The surface covered by the nanobody is made mostly of loops, with a little strand and helix alongside. It belongs to a fibrinogen C-terminal domain-containing protein from Bilateria, and the sequence shown may be one domain of that protein.

Target: MVSNPPPLFRLGFLFHESILNTSLEPVTFLCQYVNITIFKGSKGDPANIGETGPKNCKDVLKQGFTISGWYNIYPNGVQSLPVMCDLETDGGGWIVFQRRRDGLVDFYQDWNSYKKGFGNQMSEFWLGNDNLYMLTATGNFQLRVDLMDFENKKTFAVYSDFRIASESDKYKLVFGSYIAGDAGDSLSYHKNRPFTTKDVDNDSSSSNCAVSWKAAWWYHECHHSNLNGEYASTVESAGINWKSGRGFKYSYKVTEMKFRPF

Starting nanobody: QVQLQESGGGLVQAGGSLRLSCAASGSINSNYNMGWYRQAPGKQRELVAVITSEKSYYADSVKGRFTISRDNAKNTVYLQMDSLRPEDTAVYYCNANNPDDPSLFYWGQGTQVTVSS

In silico complex, binder last:
Amino acid sequence: MVSNPPPLFRLGFLFHESILNTSLEPVTFLCQYVNITIFKGSKGDPANIGETGPKNCKDVLKQGFTISGWYNIYPNGVQSLPVMCDLETDGGGWIVFQRRRDGLVDFYQDWNSYKKGFGNQMSEFWLGNDNLYMLTATGNFQLRVDLMDFENKKTFAVYSDFRIASESDKYKLVFGSYIAGDAGDSLSYHKNRPFTTKDVDNDSSSSNCAVSWKAAWWYHECHHSNLNGEYASTVESAGINWKSGRGFKYSYKVTEMKFRPF
Amino acid sequence: QVQLQESGGGLVQAGGSLRLSCAASGSINSNYNMGWYRQAPGKQRELVAVITSEKSYYADSVKGRFTISRDNAKNTVYLQMDSLRPEDTAVYYCNANNPDDPSLFYWGQGTQVTVSS
Repeated sequence: MVSNPPPLFRLGFLFHESILNTSLEPVTFLCQYVNITIFKGSKGDPANIGETGPKNCKDVLKQGFTISGWYNIYPNGVQSLPVMCDLETDGGGWIVFQRRRDGLVDFYQDWNSYKKGFGNQMSEFWLGNDNLYMLTATGNFQLRVDLMDFENKKTFAVYSDFRIASESDKYKLVFGSYIAGDAGDSLSYHKNRPFTTKDVDNDSSSSNCAVSWKAAWWYHECHHSNLNGEYASTVESAGINWKSGRGFKYSYKVTEMKFRPF
Repeated sequence: QVQLQESGGGLVQAGGSLRLSCAASGSINSNYNMGWYRQAPGKQRELVAVITSEKSYYADSVKGRFTISRDNAKNTVYLQMDSLRPEDTAVYYCNANNPDDPSLFYWGQGTQVTVSS
């Protein structure tokens, strides 16, 4: 549902829209959410109860859509979820679950916010750990990390067999191995680690890494990557870091974390 | 330093087969991930297949039709492409990368595959 949220704020905001009920969504944030014209997913007509629409961004691509953007997908065939689809990179079909680009969204958020998702569809966002769990629970996905520095040089990393665990397992990061990319591997240090936020400390350190670095991540003691870190930080280790790329003193300009089926 | 040389590209009719080879020179070992990418005109380069020390991975668009393999004694990786379609037309690039050292990341020069209908 859309509600019509009041007006004047930005379109987005709505990763867990809330349930403004949706069936039909959306949005206003929205003028309206997805701008029906642009890429409404193929909704079934009202007489078709149950299964309608694409189940993921690969289905969106197979239905002939070619423009990356926000689409409603139906992962279980019933309830829609708006996601950012990257339909272009490496053959397309990616669901994007994290984006940094301008520093307008605060990523120093609590457990509940990371659980539900937050941010702005036109800017930066985190999809939500419950959504990410639901979408990856079957377990046969590749994870891609795209990074762009302030010189506009792009690098990437790809990992096999990506998923995260349920909330009762603290959204633990699971994947097979680093399989491709020129950004190097700064995620394997975090493999099988639970998620930590400023208010829920599941890391391996005696202190809360999320508090120390003002972010949230699958911290150990503490990190080799910190993509939810402070935008454009000048503080070592507090920024949007990828150790194997530009080290702990460099905060990236744009990041995207995304996944698709093999 | 590693250098990669692809061969085996060419023109083939739809439904046909080609086998690409990528010979690696220099210090390459079984710890490198080896792969094939392709780039069609006007599109970004995309991953086709990767073989690691443990297993192989394929893009959805080629599963069941393409097979990647490697011969460590010859330092060569292969892409067997069967049931070719016009949309497989692209320049195919070999890639090698070392997961333990990201600066060890190499491309070949590419080989053209053209599938006519």

Every structure and outcome here is computed, and no affinity has been measured. Residues are numbered sequentially along each chain, with no antibody numbering scheme.

In the starting model, the three CDRs lie along the target loop from Tyr178 to Gly184, and CDR2 also reaches the target's Ser160, Asp161 and Phe262. The binder's framework meets the target's Lys58, Asp90 and Phe262. Each candidate is made from the best design so far, called the parent, and compared with it.

The first candidate has tyrosine in place of Asn98, a CDR3 residue with no stable contact with the target. Status of this substitution: predicted affinity improved over the parent. The tyrosine makes no lasting contact either, so the contacts do not explain the gain. Tyr98 is carried forward.

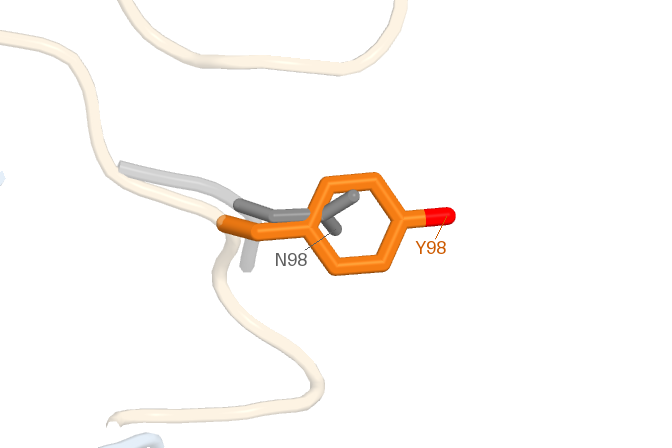
Tyrosine in place of binder Asn98, with the old side chain gray and the new one orange; target residues, blue in these close-ups, are too distant to be drawn here. The close-ups each come from a single predicted structure, whose polar contacts are dashed; the text goes by what most predictions agree on, which may be fewer bonds.

In CDR2, a candidate puts phenylalanine in place of Val50, which rests against the target's Ile179. This substitution is a predicted loss for binding. The ring keeps that contact and reaches the target's Ala180, but binder Asp60 comes away from the target's Lys58. A larger side chain here may prop the surfaces apart elsewhere, and the parent keeps its valine.

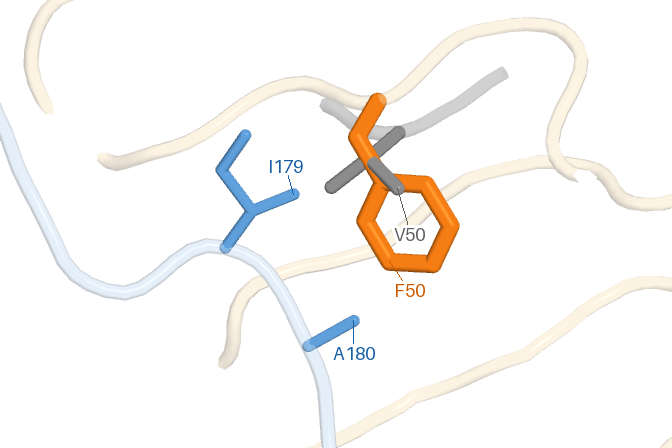
Phenylalanine in place of binder Val50, beside target Ile179 and Ala180.

Next comes leucine in place of Phe105, the CDR3 residue lying against the target's Gly181 and Asp182. As a result of the substitution, predicted affinity decreases. The leucine only grazes the target's Gly184, and the nanobody shifts. Binder Tyr37 now touches the target's Phe156 and hydrogen-bonds to the backbone of Gly181, while binder Glu46 and Leu47 lose the target's Asp90, and binder Tyr57 loses its hydrogen bond to the target's Ser160. Glycine leaves the backbone exposed, and a flat ring probably covers it better than a branched chain does. Phe105 stays.

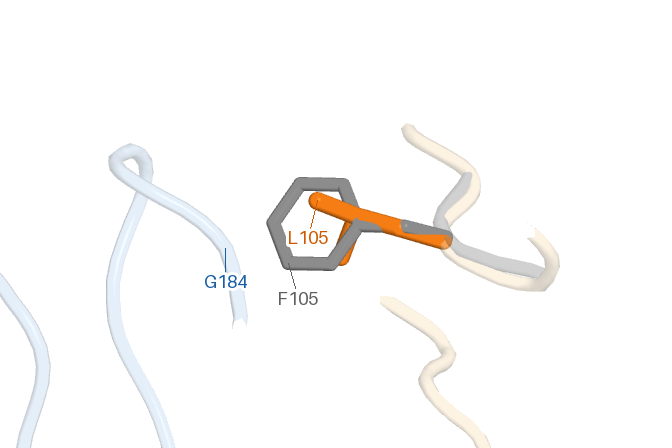
Leucine in place of binder Phe105, near target Gly184, with the old binder laid onto the new pose.

Another candidate combines proline in place of Asn33 with valine in place of Pro99. Asn33, in CDR1, hydrogen-bonds to the backbone of the target's Tyr178 and touches Ile179. Pro99, in CDR3, sits against the target's Tyr178 and shares a backbone hydrogen bond with Asp185. Modelled binding with this pair worsens sharply, and the nanobody cannot be placed reliably. Proline cannot donate asparagine's hydrogen bond, and exchanging prolines may reshape both loops, but neither substitution can be singled out. Both are dropped.

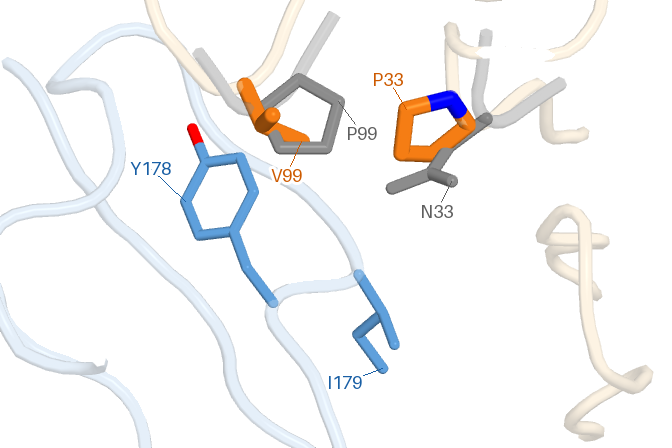
Proline in place of binder Asn33 and valine in place of Pro99, with target Tyr178 and Ile179.

Back in CDR2, tryptophan in place of Val50 comes with phenylalanine in place of Tyr57. The valine touches the target's Ile179, while the tyrosine lies against the target's Ser160, Ile179 and Phe262 and hydrogen-bonds to Ser160. Status of the pair: predicted affinity greatly diminished versus the parent. No dependable pose emerges. Crowding at position 50 would fit the earlier result with phenylalanine there, though the missing hydroxyl at 57 may contribute. The parent stands.

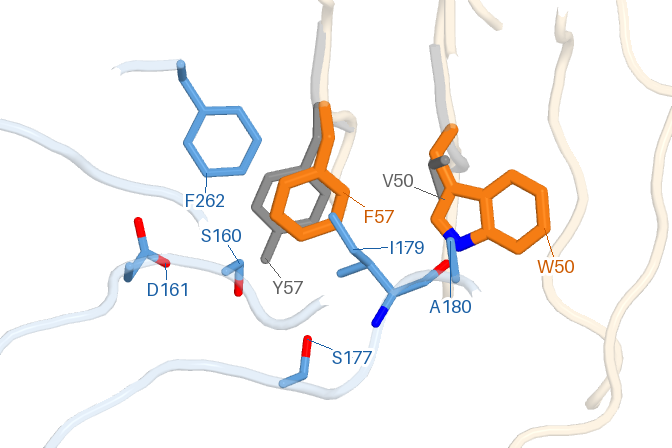
Tryptophan in place of binder Val50 and phenylalanine in place of Tyr57, laid onto the parent's pose near target Ser160, Ile179, Ala180 and Phe262.

The following candidate has only asparagine in place of Tyr57, replacing the ring that spans the target's Ser160, Ile179 and Phe262. This is a large predicted loss for binding, and it leaves the pose uncertain. Asparagine can form hydrogen bonds, but is probably too short and polar to cover the isoleucine and phenylalanine. It is not kept.

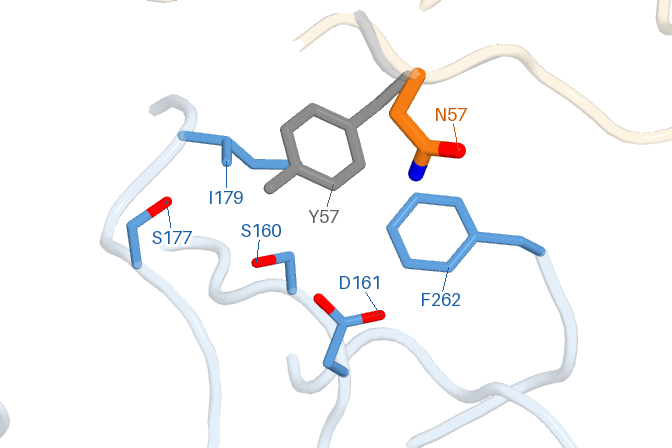
Asparagine in place of binder Tyr57, laid onto the parent's pose near target Ser160, Ile179 and Phe262.

Serine in place of Asn29 in CDR1 is then paired with glycine in place of Leu104 in CDR3. Neither original residue has a lasting contact with the target. As a result of these substitutions, predicted affinity holds. The new residues also stay clear of the target. Elsewhere, binder Asn97 gains a hydrogen bond to the backbone of the target's Gly181, and binder Pro102 leaves the target's Ala183, changes that may offset each other. The parent is unchanged.

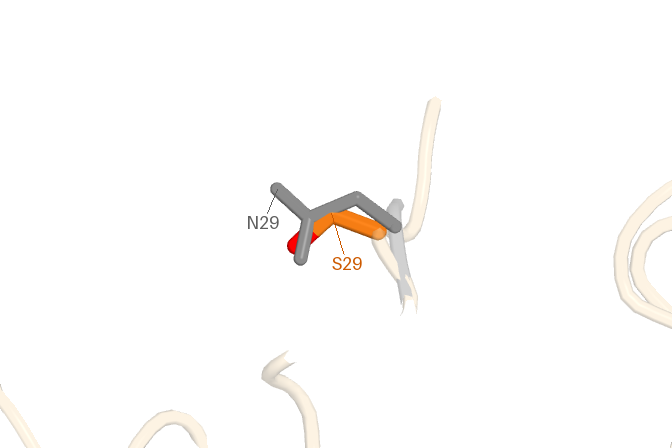
Serine in place of binder Asn29, with no target residue close enough to be drawn.

A further candidate puts tyrosine in place of Val50, the small side chain against the target's Ile179. Predicted binding with this substitution worsens sharply, and no reliable complex is modelled. Every aromatic residue tried here has come in a poorer candidate, which suggests that there is little room beside the isoleucine. Val50 remains.

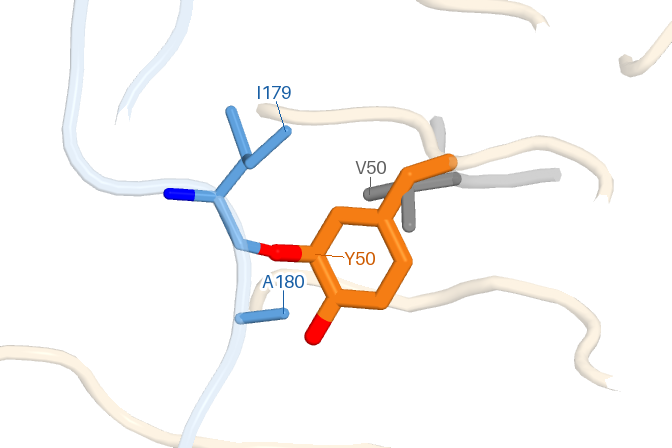
Tyrosine in place of binder Val50, with target Ile179 and Ala180.

In CDR3, phenylalanine in place of Asn97 is combined with glycine in place of Ser103. The asparagine just brushes the target from Tyr178 to Gly181, and the serine has no consistent contact. Status of these substitutions: predicted affinity diminished versus the parent. The ring settles against the target's Tyr178, Ile179 and Ala180, and the glycine finds no partner. Meanwhile, binder Asp60 loses the target's Lys58, and binder Pro102 loses the target's Ala183. These losses may outweigh the new packing, and the pair is set aside.

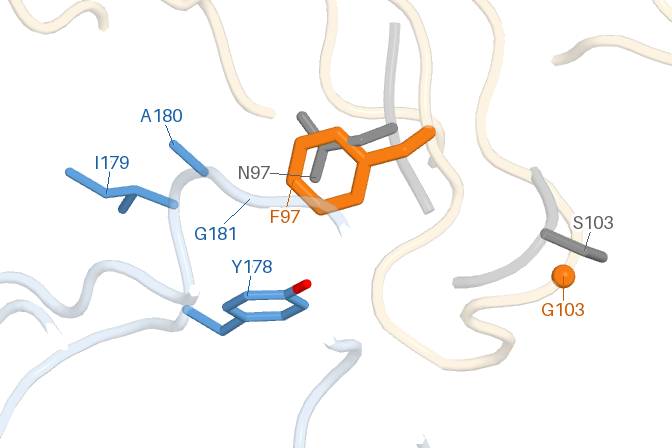
Phenylalanine in place of binder Asn97 and glycine in place of Ser103, with target Tyr178 through Gly181.

The next candidate takes phenylalanine in place of Asn97 alone, again replacing a light touch on the target's Tyr178 to Gly181. The substitution is predicted to be binding-neutral. The ring makes the same contacts and binder Pro102 again leaves the target's Ala183, but the contact with the target's Lys58 survives. The comparison points to Gly103 as the cost in the previous candidate, perhaps because it loosens CDR3. The parent keeps Asn97.

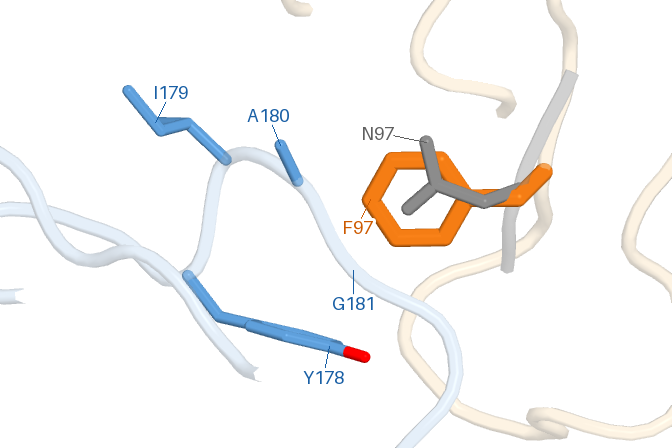
Phenylalanine in place of binder Asn97, with target Tyr178 through Gly181.

In CDR2, tryptophan in place of Tyr57 comes with asparagine in place of Tyr58. Tyr57 covers the target's Ser160, Ile179 and Phe262 and hydrogen-bonds to the serine, whereas Tyr58 only skims Phe262. As a result of the pair, predicted affinity increases. Trp57 covers the same residues without the hydrogen bond, Asn58 is as marginal as its predecessor, and binder Asp60 loses the target's Lys58. A broad ring thus seems to matter more at 57 than the hydroxyl does, although the contacts do not show which substitution brings the gain. Both pass into the new parent.

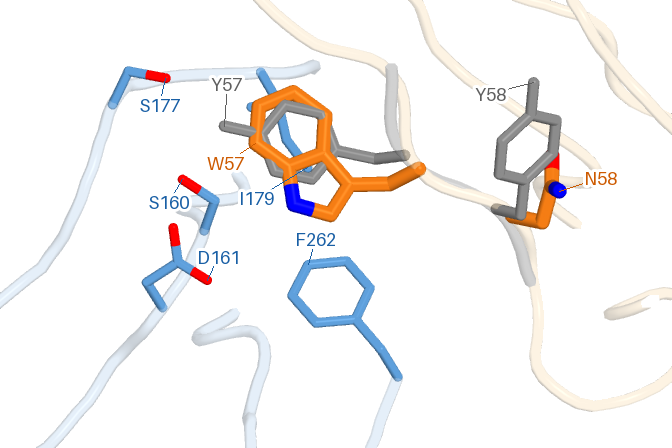
Tryptophan in place of binder Tyr57 and asparagine in place of Tyr58, near target Ser160, Ile179 and Phe262.

Then methionine in place of Asn97 is joined with glycine in place of Leu104. The asparagine lightly touches the target's Tyr178 to Gly181, and the leucine has no stable contact. Modelled binding with these substitutions improves. Met97 lies against the target's Tyr178, Ile179 and Ala180, Gly104 stays off the target, and binder Asp60 regains the target's Lys58. Binder Pro99 gives up the target's Tyr178 and Asp185, and binder Pro102 leaves the target's Ala183. A flexible nonpolar chain may fit this patch better than the rigid ring of phenylalanine, though Gly104 could share the credit. Both are carried forward.

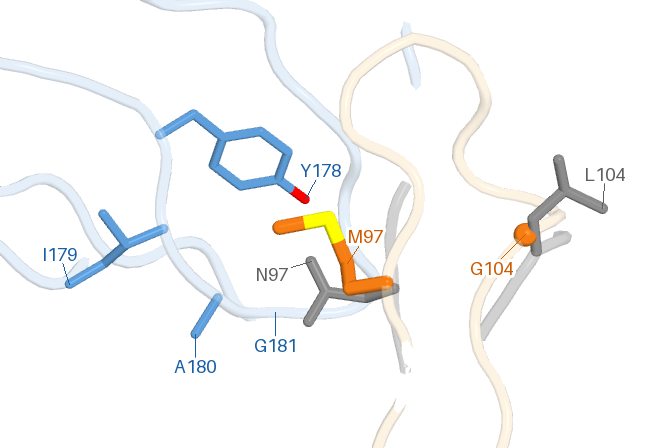
Methionine in place of binder Asn97 and glycine in place of Leu104, with target Tyr178 through Gly181.

A candidate now has tyrosine in place of Trp57 and asparagine in place of Met97. The tryptophan covers the target's Ser160, Ile179 and Phe262, and the methionine its Tyr178, Ile179 and Ala180. Status of the pair: predicted affinity greatly diminished versus the parent. Tyr57 keeps the packing and restores the hydrogen bond to the target's Ser160. Asn97 hydrogen-bonds to the backbone of the target's Gly181, and binder Pro99 returns to the target's Tyr178. The methionine's packing is gone, however, and the new hydrogen bonds apparently do not make up for it. The parent stands.

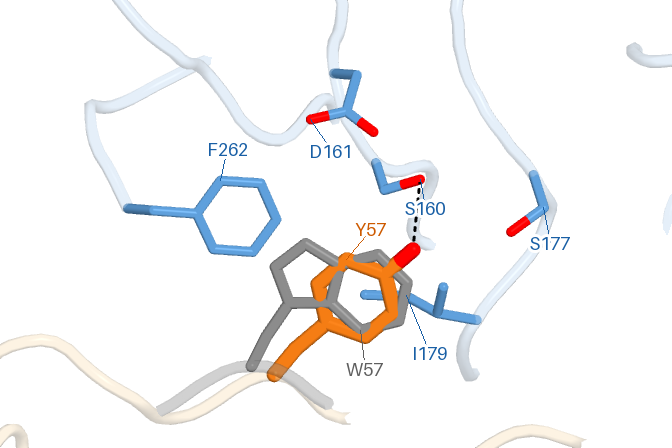
Tyrosine in place of binder Trp57, near target Ser160, Ile179 and Phe262.

Another pair is glutamate in place of Thr52, a CDR2 residue that grazes the target's Ile179, and leucine in place of Phe105, which rests on the target's Gly181 and Asp182. This combination is a large predicted loss for binding, with no trustworthy pose. Leucine was already unfavorable by itself, and a charge beside the nonpolar isoleucine may add to the cost. Neither is kept.

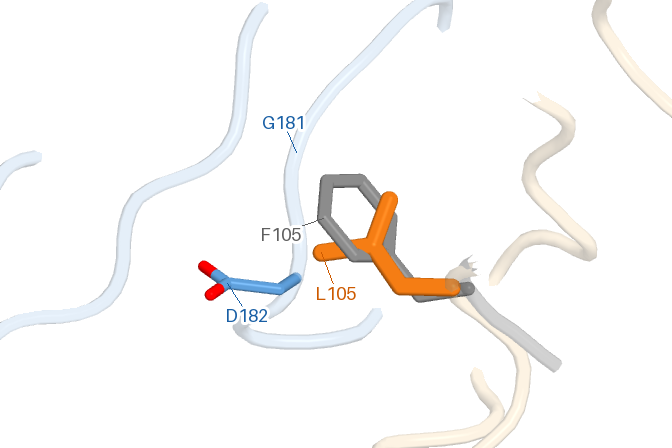
Leucine in place of binder Phe105, laid onto the parent's pose near target Gly181 and Asp182.

Tyrosine in place of Trp57 is also tried with asparagine in place of Tyr98. The tryptophan lies on the target's Ser160, Ile179 and Phe262, while Tyr98 has no lasting contact. As a result of these substitutions, predicted affinity increases. Tyr57 keeps the packing and adds its hydrogen bond to the target's Ser160, Asn98 stays off the target, and binder Asp60 loses its packing against the target's Lys58. The gain cannot be divided between the substitutions, and both are kept. Since Tyr57 does well here alongside Met97, removing the methionine is the likelier cause of the large loss when Tyr57 came with Asn97.

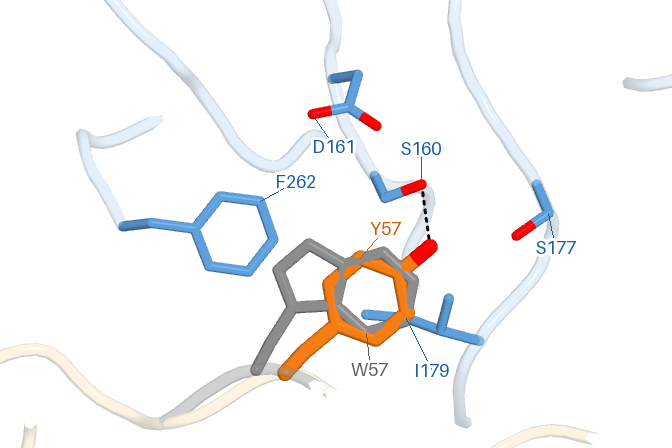
Tyrosine in place of binder Trp57, with target Ser160, Asp161, Ser177, Ile179 and Phe262.

That candidate is the best overall. It has a confidently modelled interface and is predicted to bind far better than the start, from which it differs only by Asn58, Met97 and Gly104.

Final nanobody: QVQLQESGGGLVQAGGSLRLSCAASGSINSNYNMGWYRQAPGKQRELVAVITSEKSYNADSVKGRFTISRDNAKNTVYLQMDSLRPEDTAVYYCNAMNPDDPSGFYWGQGTQVTVSS

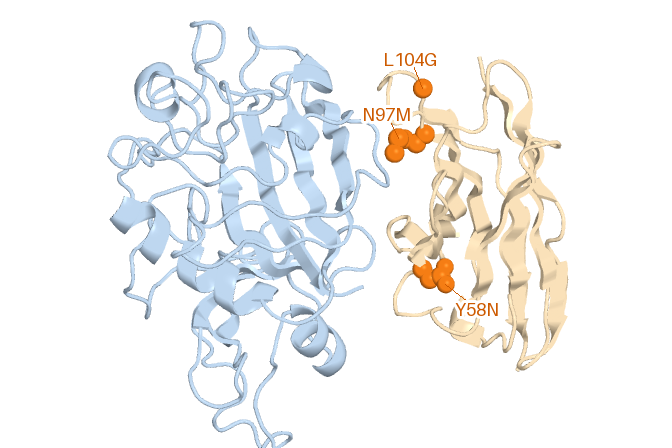
The whole final complex, with the target pale blue, the binder pale orange and the side chains that differ from the start as orange spheres.

On this target, the predictions favor a close nonpolar fit around Ile179 and its neighbors. The binder does best with a small side chain such as valine at 50, a large ring at 57 and methionine at 97, where phenylalanine brings no gain. Either tyrosine or tryptophan at 57 can cover the target's Ser160, Ile179 and Phe262, and tyrosine also supplies a hydrogen bond. Phenylalanine is favored at binder position 105, where it finally lies on the target's Phe156, Gly181 and Asp182.

Polar contacts surround this core in the final model. Binder Asn33 hydrogen-bonds to the backbone of the target's Tyr178 and Ile179, and the backbone of binder Leu47 to the target's Asp90. Binder Lys55 and Asp60 form salt bridges with the target's Asp161 and Lys58, respectively. None of these positions has been varied alone, so their value is inferred from the model.

The predictions weigh against aromatic bulk at binder position 50, a short polar residue at 57, leucine at 105 and, at least alongside Phe97, glycine at 103. Pro33, Val99 and Glu52 appear only in unfavorable pairs, so they call for caution without individual blame.